Client: The target is the bacterial HicB-like antitoxin of toxin-antitoxin system domain-containing protein.

Target sequence: MHYAIVIEKAEGDYSAYAPNLPGCVTTGATIKEVEQNMKEAIALHLEGLREEGLPVPDSTTNCEYIEA

Starting nanobody: QVQLQESGGGLVMTGGSLRLSCAVSGRTDSITVYAWFRQAPGKEREFVSGMMTKSTYTYSADSVKDRFTISRDKTKNTVYLQMNSLKPEDTAVYYCAAVDNKPYVYIGLMIFYDYWGQGTQVTVSS

The predicted pose of the binder on its target:
């Protein structure tokens, strides 16, 4: 299962969030670091949901770049 | 080291509004998340609303997401919670909290928060 993430450039680093996993956020010095941190955060979050018997959120977000 | 001081609590009628303030002082450059939690008598502290400091991302508990808004004035180094359409069940001590630079955070989980204020009482009367 894949979840979309949004990566934003900040002053000196990057931050990211996952639209379908509200509250799950990351930071990192590079895009690669942020991607790795988000992969770990998502895995831990899903593991926690399964242990509590809670539903895993659907991956419903699609992202596109549109030429302006 | 970061210090957080809440203010703006008080008594308000059902349906009313309040704005809470959290004055932030100290070394704030590494803070990545600010949030509000609350604790009613005899209950566990629960997440209310949170924000990232380096983006526009915010996240709020389902029970408040259409009524409460977190925001920040960077020039005053102050975090706000605008509370509208207040209900008696919103009665609690409200705490400001902050996360000091972690690779990831679940904004709604208390264990991630390094700094906490002393709280401000909000009482919503019928």
């Amino acid at each position: 299962m894949h979840y979309a993430i949004v990566i934003e450039k900040a002053e000196g680093d990057y931050s990211a969030y996952a639209p379908n996993l509200p509250g799950c956020v990351t930071t990192g010095a590079t895009i690669k670091e942020v991607e790795q941190n988000m992969k770990e955060a998502i895995a831990l979050h899903l593991e926690g949901l399964r242990e509590e018997g809670l539903p895993v959120p659907d991956s419903t977000t699609n992202c596109e770049y549109i030429e302006a | 080291q970061v210090q957080l001081q809440e203010s703006g609590g008080g008594l308000v009628m059902t349906g009313g509004s309040l704005r809470l303030s959290c004055a932030v002082s100290g070394r704030t450059d590494s803070i990545t998340v600010y949030a509000w939690f609350r604790q009613a008598p005899g209950k566990e502290r629960e997440f209310v609303s949170g924000m990232m400091t380096k983006s526009t991302y915010t996240y709020s508990a389902d029970s408040v997401k259409d009524r409460f808004t977190i925001s920040r004035d960077k020039t005053k180094n102050t975090v706000y919670l605008q509370m509208n359409s207040l209900k008696p069940e919103d009665t609690a001590v409200y705490y400001c909290a902050a996360v000091d630079n972690k690779p990831y955070v679940y904004i709604g989980l208390m264990i991630f928060y390094d700094y906490w204020g002393q709280g401000t009482q909000v009482t919503v009367s019928s």

Consultant: All structures and binding effects described here are computed, not measured.

Client: Numbering sequentially along each chain, what do the binder changes T32->I in CDR1 and L109->R in CDR3 do?

Consultant: Predicted binding is improved, and this variant becomes the parent for further changes. I32 rests against target T27 as threonine did, but with a larger, nonpolar side chain. Position 109 has no stable target contact either way. Binder P103 gains contact with target N37, while binder Y106 loses a hydrogen bond to the target's H45 backbone. Neither change can be credited alone.

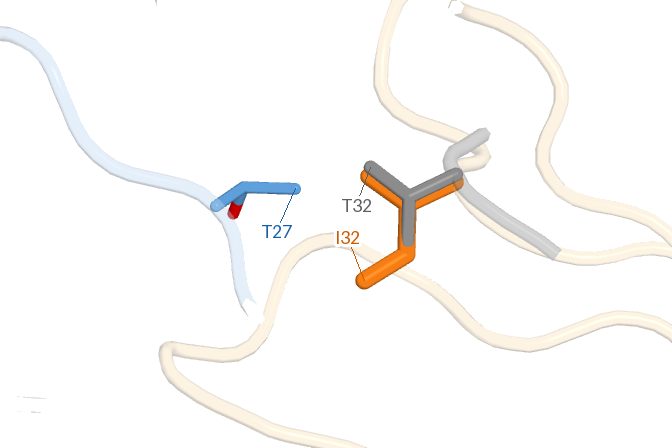
T32->I beside target T27, with the old side chain gray, the new one orange and the target blue. Throughout, dashed lines are the polar contacts of just the one model drawn; the discussion ignores those that don't recur across predictions.

Client: What about V33->H in CDR1 with Y57->W in CDR2?

Consultant: Predicted affinity falls sharply. In the parent, V33 only grazes target V25, while Y57 lies against target Y17 and V25 and hydrogen-bonds to the G23 backbone. Losing that tyrosine is a plausible cause, but the variant cannot be placed reliably on the target, so its contacts are unknown.

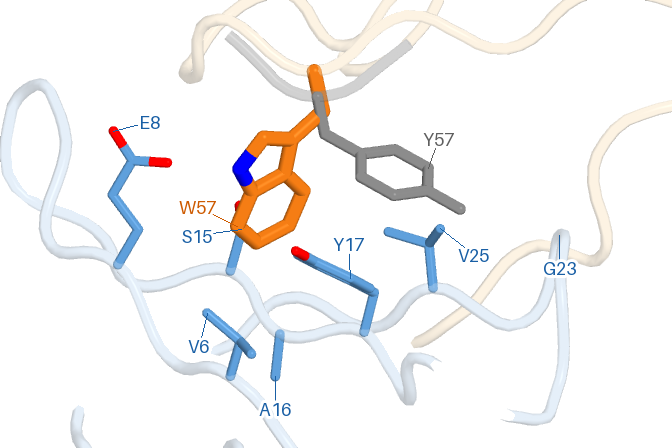
Y57->W near target Y17, G23 and V25.

Client: And Y104->N, in CDR3?

Consultant: It is predicted to bind far worse. The tyrosine spans target T26 on a strand and A41 and L44 on a helix, whereas asparagine reaches only A41. Binder Y106 also loses its hold on target A41. A small polar group probably covers this largely nonpolar patch poorly.

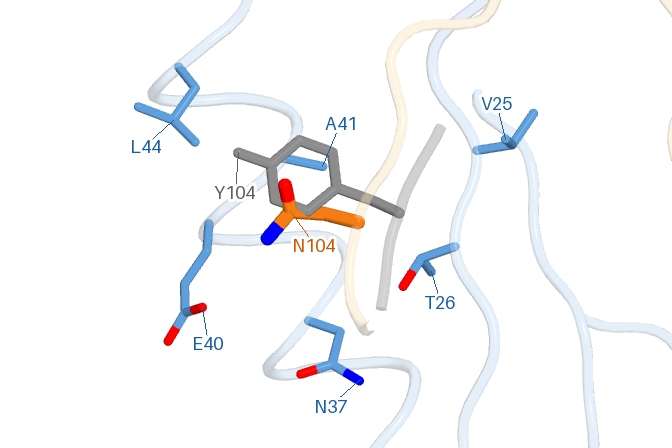
Y104->N near target T26, A41 and L44.

Client: How does V105->P with Y106->D fare in the same loop?

Consultant: Predicted binding is reduced. Proline has no amide hydrogen, and position 105 loses its backbone hydrogen bond with target V25. Aspartate hydrogen-bonds to target H45 but gives up the tyrosine's packing against C24, A41 and H45. Binder K102 and P103 also lose their bonds to target T27, suggesting that the loop's pairing with the strand loosens.

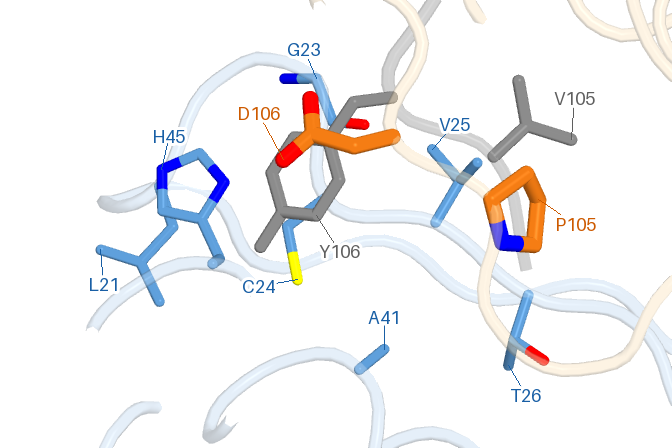
V105->P and Y106->D near target C24, V25 and H45.

Client: What happens with M52->W and K54->R in CDR2?

Consultant: They are predicted to weaken binding greatly. Tryptophan keeps methionine's contacts with target S15 and V25, adds T26 and T27, and hydrogen-bonds to S15. Arginine preserves the salt bridge to target D13 but loses lysine's contact with A10. These contacts do not readily explain so large a drop.

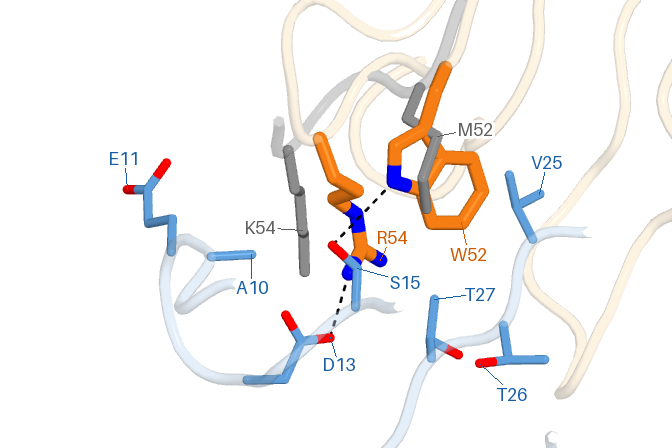
M52->W and K54->R near target A10, D13, S15 and V25.

Client: And P103->S with V105->F in CDR3?

Consultant: Predicted affinity falls steeply. The backbone bonds to target T27 and V25 survive, but serine loses proline's contact with target N37. Phenylalanine leans on target V25, while binder Y106 shifts from target A41 toward P22 and G23. Extra bulk or lost rigidity may be rearranging the loop.

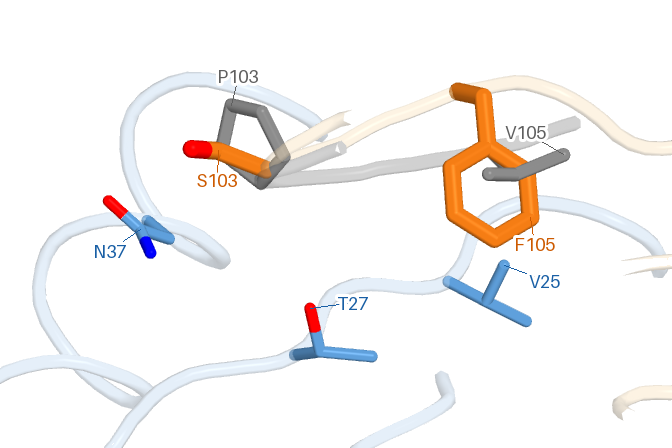
P103->S and V105->F near target V25, T27 and N37.

Client: What about V33->I with Y104->A?

Consultant: This variant is predicted to bind much worse. Position 33 still only brushes target V25. A104 keeps target A41 but loses T26 and L44, and binder Y106 again lets go of A41. The resemblance to Y104->N suggests that shrinking 104 is the problem.

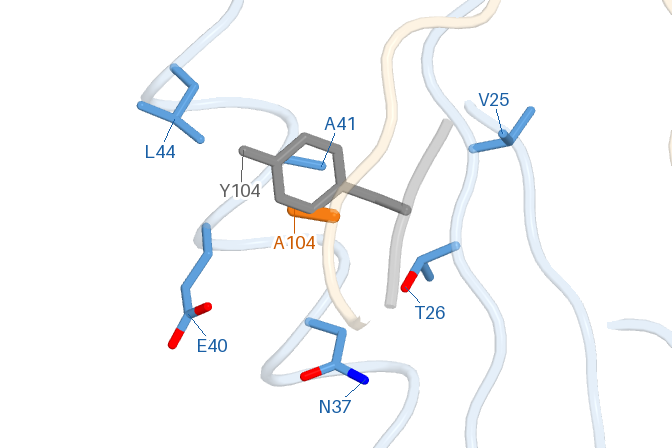
Y104->A near target T26, A41 and L44.

Client: How about M52->T in CDR2 with K102->Q in CDR3?

Consultant: The pair is expected to hurt binding. Threonine touches target V25 but no longer reaches S15, while Q102 retains the backbone hydrogen bond to target T27. Methionine's reach may matter, and new packing by binder K54 and S55 against target D13 and E8 apparently does not compensate.

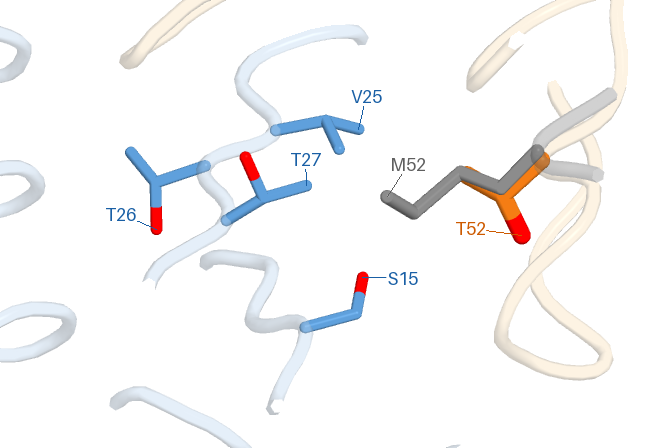
M52->T near target S15 and V25.

Client: What does Y104->I do?

Consultant: Predicted affinity rises, making this the new parent. Isoleucine keeps target T26 and A41 and trades L44 for E40. Binder V105 now packs against target V25, although binder P103 loses target N37. A compact, branched hydrophobic group seems to fit between strand and helix better than the ring.

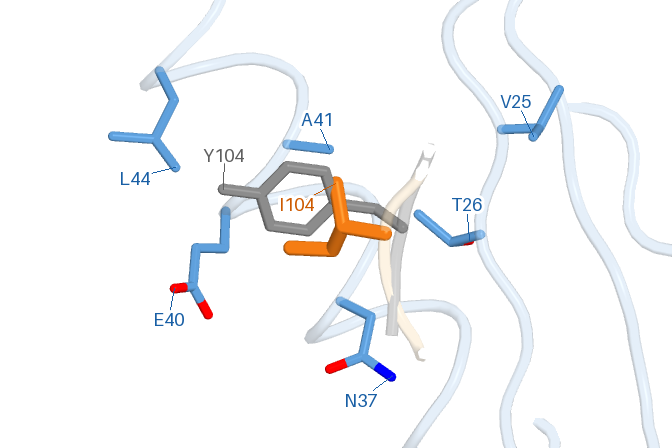
Y104->I near target T26, E40, A41 and L44.

Client: And M52->W with Y106->L?

Consultant: Predicted binding is reduced. Leucine keeps target C24 and H45 and adds L44, giving up the hydrogen bond to A41. Tryptophan adds target T26, but binder I32, K54 and S55 lose contacts with target T27, A10 and E8, respectively. The bulky ring may be displacing its neighbors.

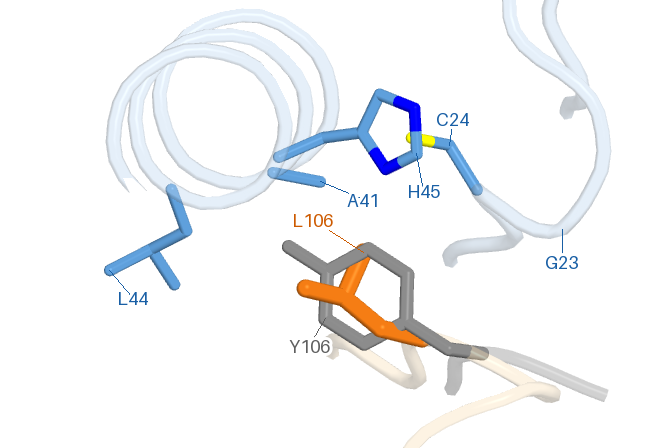
Y106->L near target C24, L44 and H45.

Client: What about I104->V?

Consultant: It is predicted to bind worse. Valine, one carbon smaller, holds target T26 and A41 but loses E40. Isoleucine's extra reach toward the helix appears useful.

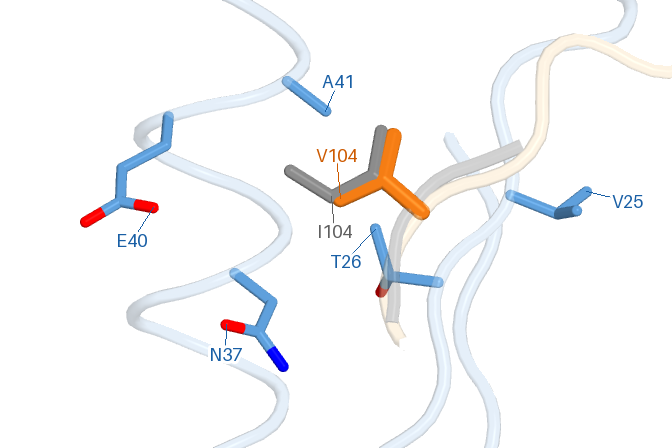
I104->V near target T26, E40 and A41.

Client: How does I104->F with Y106->D fare?

Consultant: Predicted affinity falls. Phenylalanine exchanges target E40 for L44, and binder V105 stops packing against target V25. Aspartate again hydrogen-bonds to target H45 at the expense of packing against C24 and H45, probably a poor trade where a charge would be partly buried.

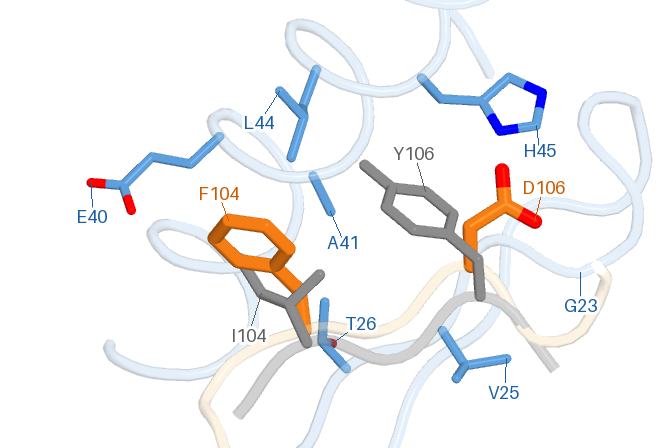
I104->F and Y106->D near target T26, A41, L44 and H45.

Client: And Y59->R, in CDR2?

Consultant: That change is predicted to weaken binding. Tyrosine covers P22 and G23 in a target loop, while arginine touches only P22. A flat ring likely suits the exposed backbone at glycine, and a new hydrogen bond from the binder's T56 backbone to target E8 does not make up the difference.

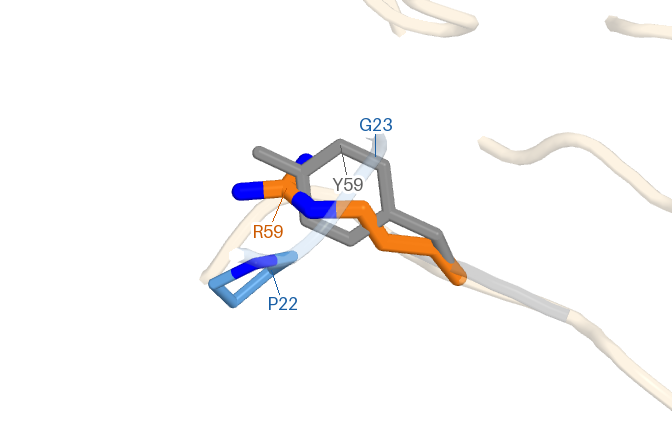
Y59->R near target P22 and G23.

Client: What happens with I104->Y and Y106->I?

Consultant: Predicted binding is essentially unchanged, so the parent stays. Y104 adds target L44. I106 keeps target C24 and H45 and packs against A41 instead of hydrogen-bonding to it, while binder S55 loses its bond to target E8. Since tyrosine alone is less favorable than isoleucine at 104, an aliphatic residue at 106 may be offsetting that cost.

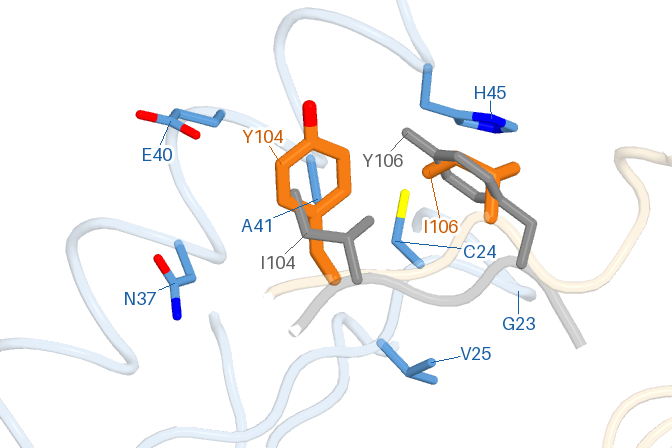
I104->Y and Y106->I near target C24, E40, A41 and H45.

Client: How about I32->A with Y106->K?

Consultant: Together they are expected to hurt binding. Alanine no longer reaches target T27. Lysine touches target H45 but loses C24 and the bond to A41. Both remove packing, so either could be responsible.

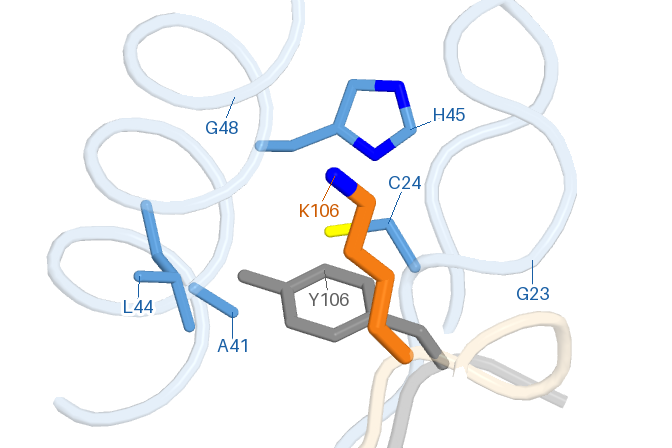
Y106->K near target C24, A41 and H45.

Client: And I104->Y with Y106->H?

Consultant: This variant is predicted to bind worse. Y104 swaps target E40 for L44. Histidine leaves target C24, A41 and H45 to touch G23 and hydrogen-bond to the P22 backbone. The variant with Y104 and I106 matches the parent, which suggests that this site prefers the more hydrophobic side chain.

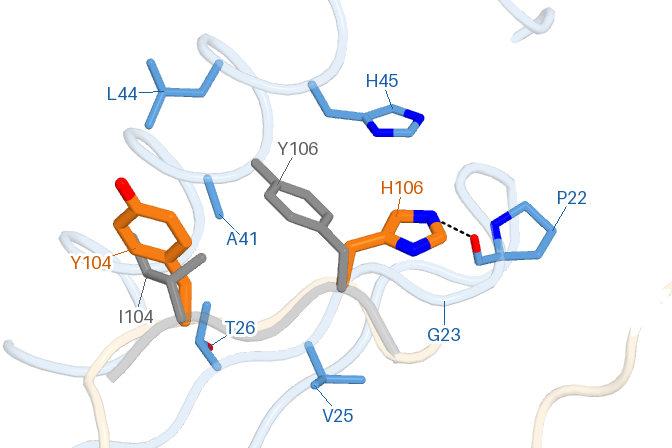
I104->Y and Y106->H near target P22, G23, A41 and H45.

Client: What do I32->L in CDR1 and I107->L in CDR3 do?

Consultant: Predicted binding is reduced. L32 still touches target T27, and L107 keeps the backbone bond to target G23 and the packing against G23 and V25. However, binder M52 loses target S15, and binder V105 loses its packing against V25. Altered branching may disturb the surrounding fit.

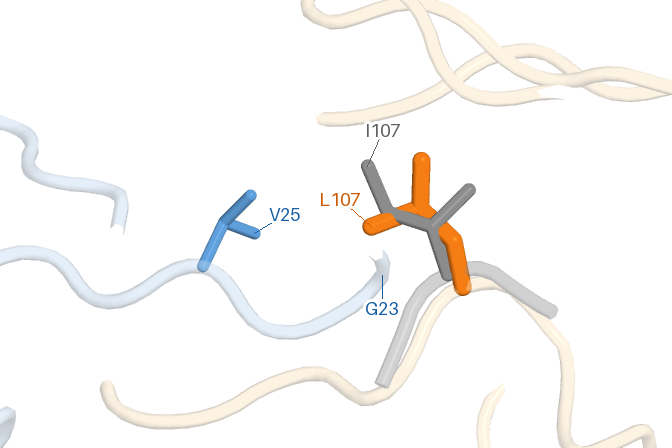
I107->L near target G23 and V25.

Client: And Y106->L with I107->M?

Consultant: The pair is predicted to strengthen binding and is carried forward. Leucine gives up the hydrogen bond to target A41 but adds L44 to its contacts with C24 and H45. Methionine preserves isoleucine's contacts with target G23 and V25, and binder I104 gains target N37. Leucine plausibly suits this nonpolar patch, but predicted affinity falls when it accompanies M52->W, and neither change here appears alone.

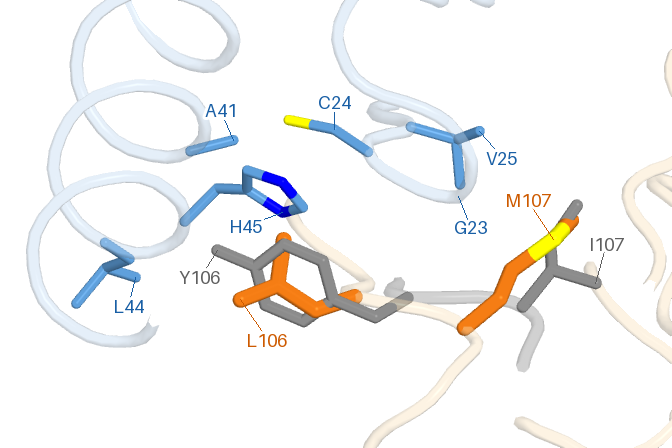
Y106->L and I107->M near target G23, C24, V25, L44 and H45.

Client: Which design is best overall?

Consultant: The one carrying T32->I, Y104->I, Y106->L, I107->M and L109->R. It is predicted to bind far better than the start, with a confidently modelled interface.

Final sequence: QVQLQESGGGLVMTGGSLRLSCAVSGRTDSIIVYAWFRQAPGKEREFVSGMMTKSTYTYSADSVKDRFTISRDKTKNTVYLQMNSLKPEDTAVYYCAAVDNKPIVLMGRMIFYDYWGQGTQVTVSS

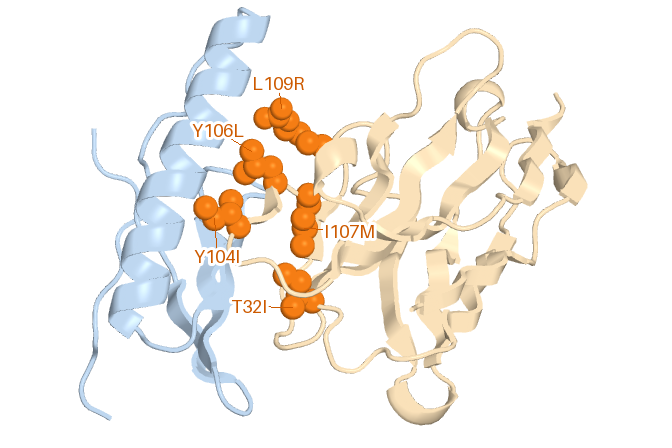
The final complex, with the target pale blue, the binder pale orange and the changed side chains as orange spheres.

Client: So what does this target want from a binder?

Consultant: The predictions favor a CDR3 whose backbone at 103, 105 and 107 pairs with target T27, V25 and G23, while medium-sized aliphatic side chains face the target helix: isoleucine at 104 against N37, E40 and A41, and leucine at 106 against L44 and H45, with methionine alongside at 107. In CDR2, they favor keeping M52 against target S15 and V25, tyrosines at 57 and 59 around target G23, and K54 and S55 as polar partners for target D13 and E8. In CDR1, I32 covers target T27.

They argue against small residues at 104 and arginine at 59. From paired changes, and so less certainly, they also disfavor charged residues or histidine at 106, proline or phenylalanine at 105, and tryptophan at 52 or 57. Well-fitted hydrophobic side chains that preserve the backbone pairing are expected to help more than added bulk.